Q: The target is the ATP-dependent Clp protease adapter ClpS, from the Rhizobium/Agrobacterium group.

Target sequence: MANQVGLKQQTATKPKVERPKLYKVLLHNDDYTPREFVVLVLKVVFRMGEEASQKVMITAHRMGSCVVVVCPKDVAETKVTEAMDLAKDAEFPLMFTAEPEE

Starting minibinder: DRERERERRRMIRIARRVKEVVAEWMELLEDPELVDRLIRILLKRFGRFLRRMGIRGVERLERRVLLALERGDIESAKRYFYEYLSELLRLLQ

A: Every structure, and every gain or loss in stability, is a computational estimate rather than a measurement.

Q: Binder R13, in helix 1, has no lasting contact with the target. What does R13→D do?

A: It is predicted to stabilize the complex greatly, and the mutant becomes the parent sequence. D13 forms a salt bridge with target R47, so swapping a positive charge for a negative one probably outweighs the loss of binder R48's bridge to target D89.

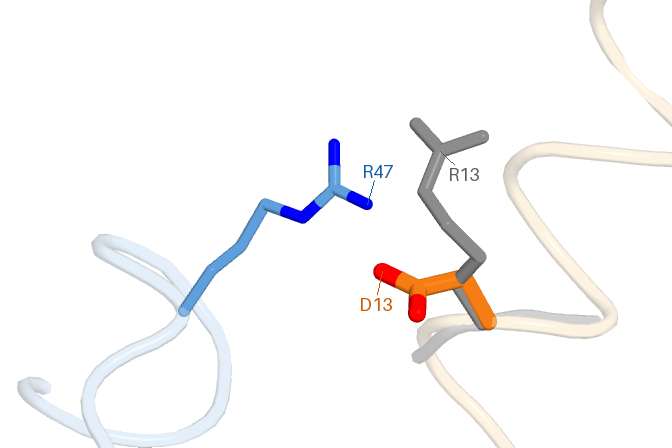
R13→D beside target R47, with the old side chain gray, the new one orange and target residues blue. Each close-up shows one of several predicted models, with close polar atoms joined by dashes; the discussion ignores those that don't recur across predictions.

Q: Binder L42, in helix 2, rests against target L40. What about L42→S?

A: The prediction is strong destabilization, with no reliable bound arrangement. Small, polar serine likely cannot replace leucine's hydrophobic contact.

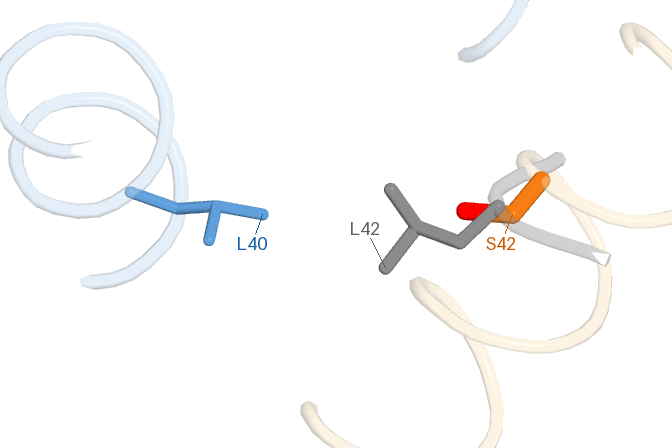
L42→S with target L40.

Q: And E24→R? This helix 1 glutamate pairs with target K43 but lies near the negative E50.

A: It is predicted to destabilize the complex sharply. R24 bridges to E50, but the K43 pairing goes, binder L29 leaves target E36, and binder E30 approaches that like charge. The new bridge apparently cannot repay those costs.

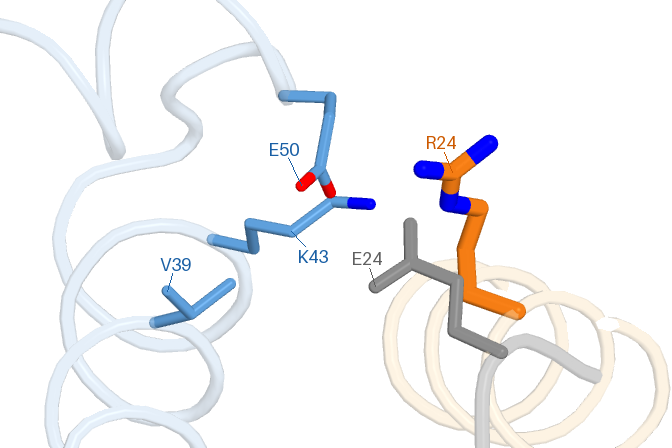
E24→R with target V39, K43 and E50.

Q: Binder D13 pairs with target R47, while R45 in helix 2 touches target L86 and bridges to D89. How does D13→E/R45→F fare?

A: Marked destabilization is predicted. E13 only grazes R47, and F45 keeps L86 but loses D89, which binder R48 picks up. Either substitution could be responsible.

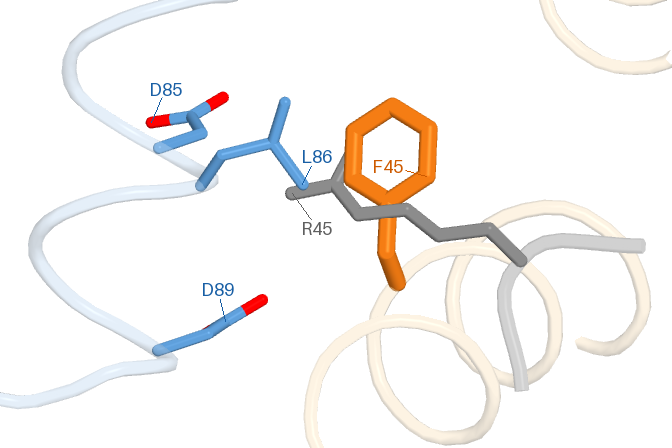
R45→F with target D85, L86 and D89.

Q: Take R10→N/I41→R. Binder R10 in helix 1 brushes target E82, and I41 in helix 2 lies against target D89 and A90.

A: The pair is predicted to destabilize the complex heavily, leaving its geometry uncertain. Arginine may be too long for position 41, though its effect cannot be separated from that of N10.

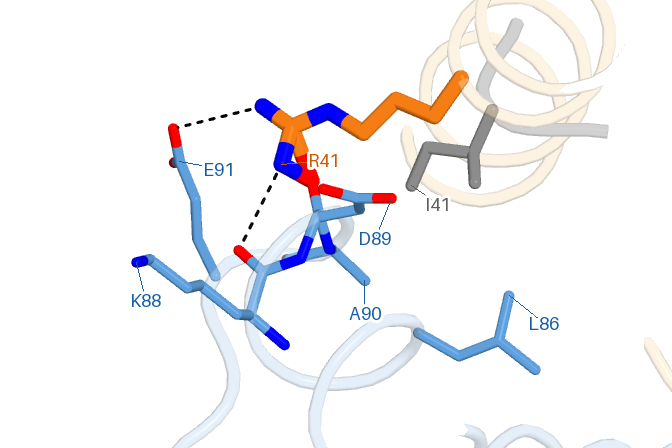
I41→R with target L86, D89 and A90.

Q: Binder R17, in helix 1, leans on target V44 and R47 despite sharing R47's charge. What happens with R17→Y?

A: The complex is predicted to be far less stable, and no dependable docking emerges. A rigid ring may fit poorly where a flexible chain lay.

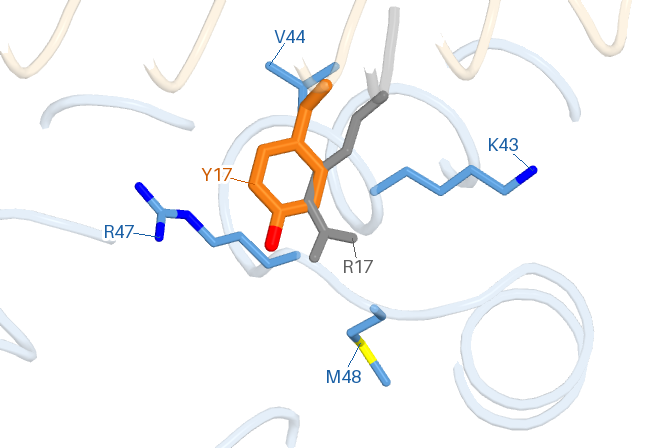
R17→Y with target K43, V44 and R47.

Q: What of L29→I/I41→M? Binder loop residue L29 touches target E36, and I41 meets D89 and A90.

A: This mutant is predicted to destabilize the complex. I29 keeps E36, M41 adds target F37 and L86, and binder W25 gains target E36, V39 and K43. However, binder E24 loses its K43 bridge, which may matter more than the added packing.

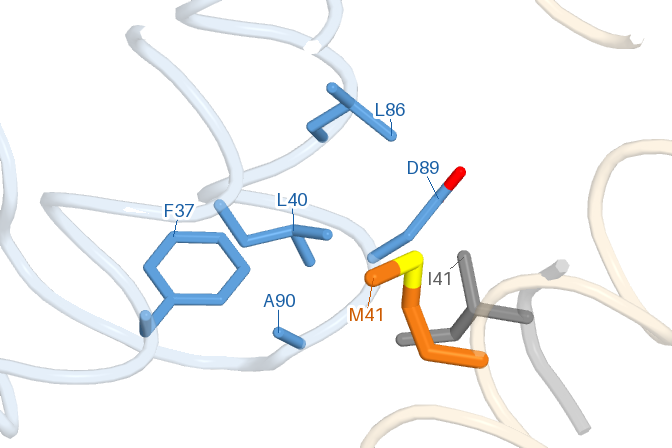
I41→M with target F37, L86, D89 and A90.

Q: Suppose binder D13, the partner of target R47, undergoes D13→I.

A: A large destabilization is predicted. Isoleucine holds no steady target contact, and binder L29 slips off target E36. Although binder R48 regains target D89, the charge pair at 13 seems more valuable.

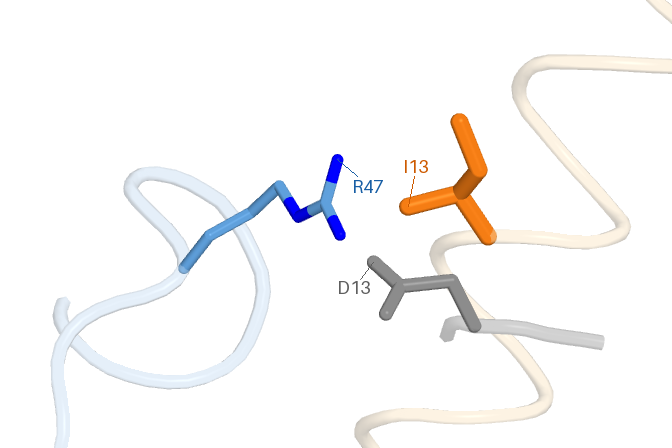
D13→I with target R47.

Q: How about R17→F, at the binder arginine lying against target V44 and R47?

A: It is predicted to destabilize the complex severely, with no trustworthy placement of the binder. Phenylalanine lacks tyrosine's hydroxyl, which points to the ring, or the loss of arginine, as their shared problem.

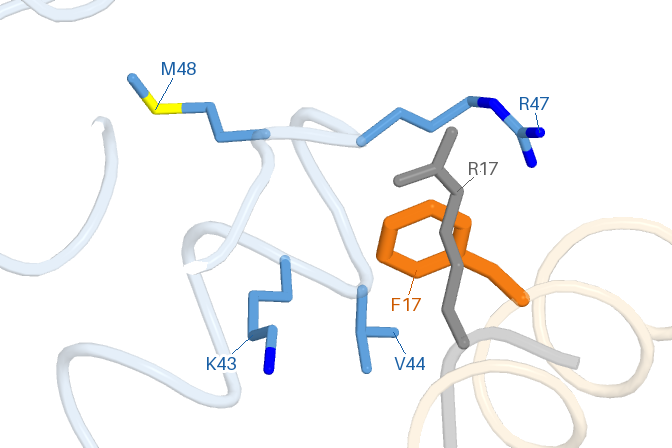
R17→F with target K43, V44 and R47.

Q: And R45→F alone, where the binder's arginine contacts target L86 and D89?

A: By itself it is predicted to destabilize the complex greatly. F45 retains L86 while the D89 bridge passes to binder R48. With both contacts still served, the cause is unclear, but this substitution could account for the D13→E/R45→F result.

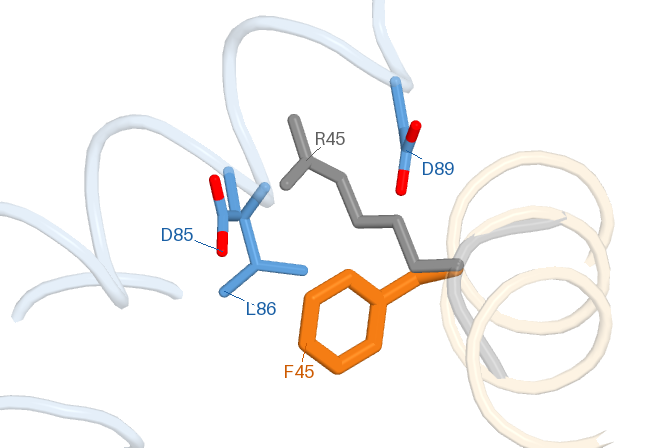
R45→F with target D85, L86 and D89.

Q: In binder helix 1, I14 just reaches target V44, and R17 covers V44 and R47. What does I14→L/R17→Q give?

A: Substantial destabilization is predicted. Both new side chains pack against V44, but Q17 misses R47. That lost contact may outweigh the relief of charge repulsion, though L14 could also contribute.

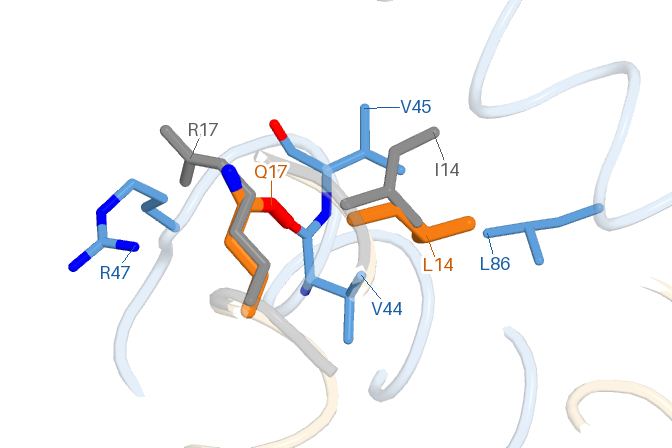
I14→L/R17→Q with target V44, R47 and L86.

Q: Consider V22→G/R37→Q. Binder V22 in helix 1 has no regular target partner, while R37 in helix 2 hydrogen-bonds to target A90's backbone and touches A90 and F92.

A: Together they are predicted to destabilize the complex strongly, and the binding mode is unresolved. Glycine may weaken the binder's own helix, but neither substitution is isolated here.

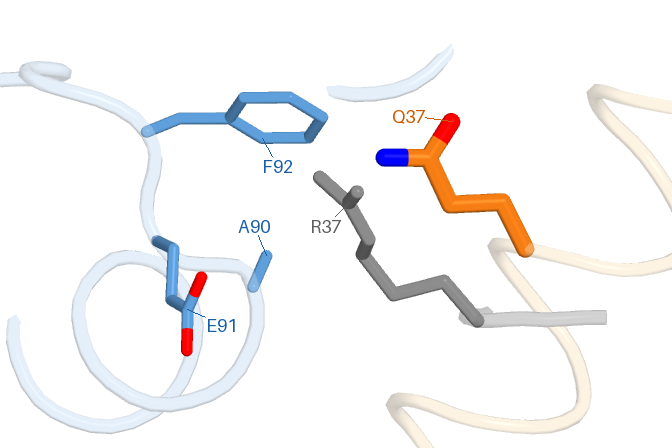
R37→Q with target A90, E91 and F92.

Q: Binder I41 contacts target D89 and A90, and L42 contacts target L40. What about I41→L/L42→P?

A: The predicted destabilization is large, with no credible interface. Proline lacks the backbone hydrogen a helix needs and plausibly distorts helix 2, while L41's role is unknown.

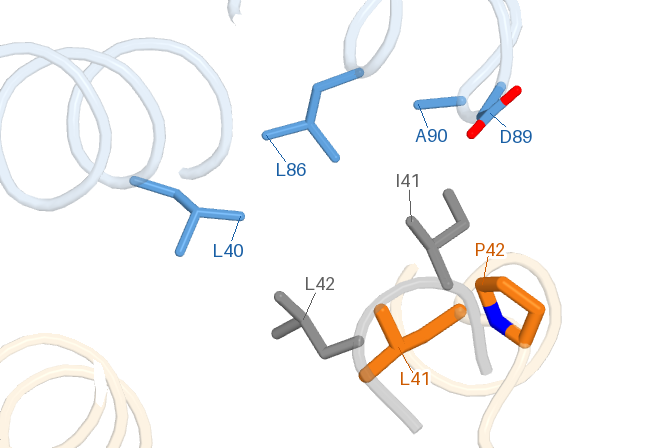
I41→L/L42→P with target L40, L86, D89 and A90.

Q: What follows from R10→H/D13→S? Binder R10 skims target E82, and D13 bridges to target R47.

A: The mutant is predicted to destabilize the complex considerably. H10 hydrogen-bonds to E82 and S13 to R47, but these probably cannot replace the charge pair. Binder L29 also leaves target E36 as binder E30 nears it, although binder R48 regains target D89.

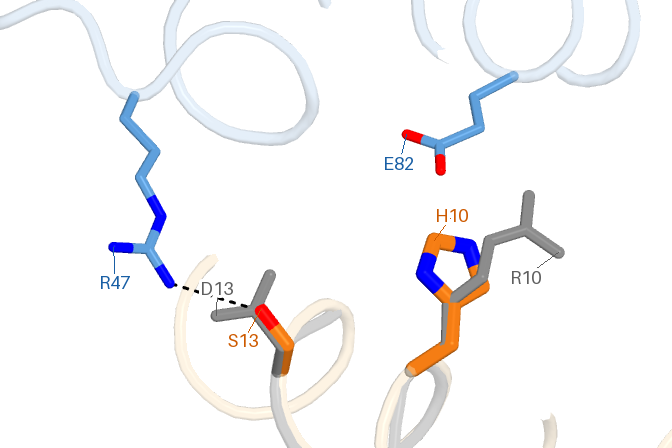
R10→H/D13→S with target R47 and E82.

Q: Take R37→Q/I41→A. Binder R37 engages target A90's backbone and F92, and I41 sits against D89 and A90.

A: This is predicted to stabilize the complex, and both substitutions join the parent sequence. Q37 keeps the backbone hydrogen bond and F92, and A41 still meets D89 and A90. Binder R45 releases target L86 and D89, but binder L42 reaches L86, K44 touches D89 and R48 bridges to it. Smaller side chains may let helix 2 settle more snugly, though neither can be credited alone.

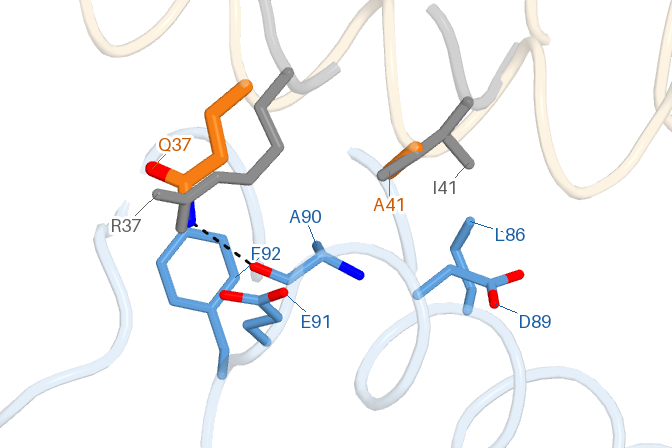
R37→Q/I41→A with target L86, D89, A90 and F92.

Q: In this parent sequence, I14 rests on target V44 and L29 on target E36. How does I14→L/L29→V do?

A: It is predicted to destabilize the complex sharply. L14 keeps V44, but V29 loses E36, perhaps for lack of reach. Binder W25 and L42 come off target L40, and new contacts from binder L34 to target F92 and binder L38 to L40 apparently do not compensate.

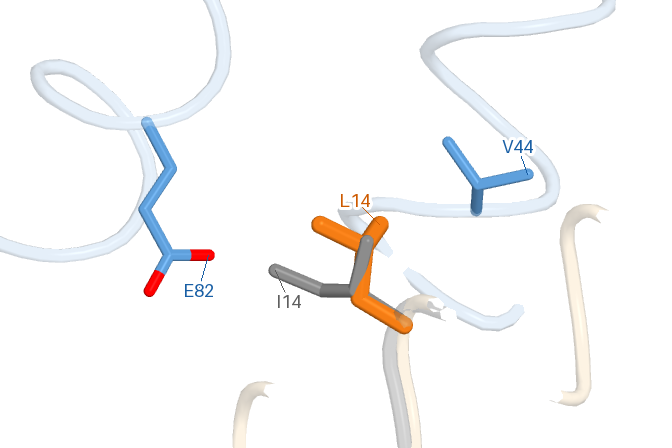
I14→L with target V44 and E82.

Q: Which design comes out best overall?

A: The one carrying R13→D/R37→Q/I41→A, which has a confidently modelled interface and is predicted to form a far more stable complex than the starting design.

Final sequence: DRERERERRRMIDIARRVKEVVAEWMELLEDPELVDQLIRALLKRFGRFLRRMGIRGVERLERRVLLALERGDIESAKRYFYEYLSELLRLLQ

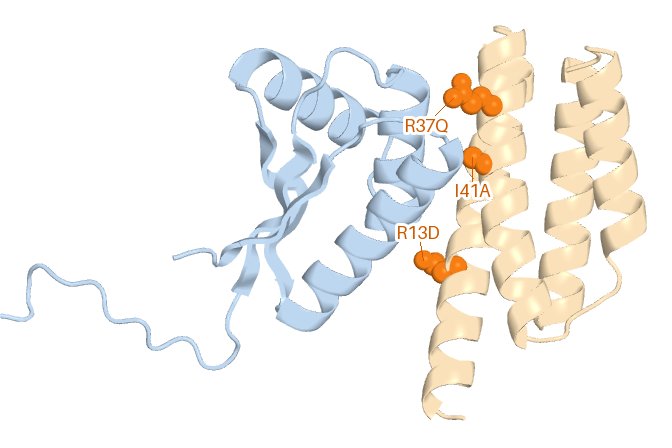
The final complex, with the target pale blue, the binder pale orange and side chains that differ from the start as orange spheres.

Q: What does this target want from a binder?

A: The predictions favor a hydrophobic center edged with complementary charges. Binder I14, V18, V21, W25, L38 and L42 cover target F37, L40, V44 and L86, while binder L29 and L34 lie against target E36. Around them, acidic D13 and E24 meet target R47 and K43, and basic R10 and R48 meet target E82 and D89. Aspartate at 13 has the clearest support.

The predictions also favor keeping arginine at binder position 17, and combining glutamine at 37, which hydrogen-bonds to target A90's backbone, with a small alanine at 41. They disfavor aromatic rings at 17, phenylalanine at 45, serine at 42 and charge reversal at 24. Glycine or proline within the helices looks risky too, although each appears only alongside another substitution.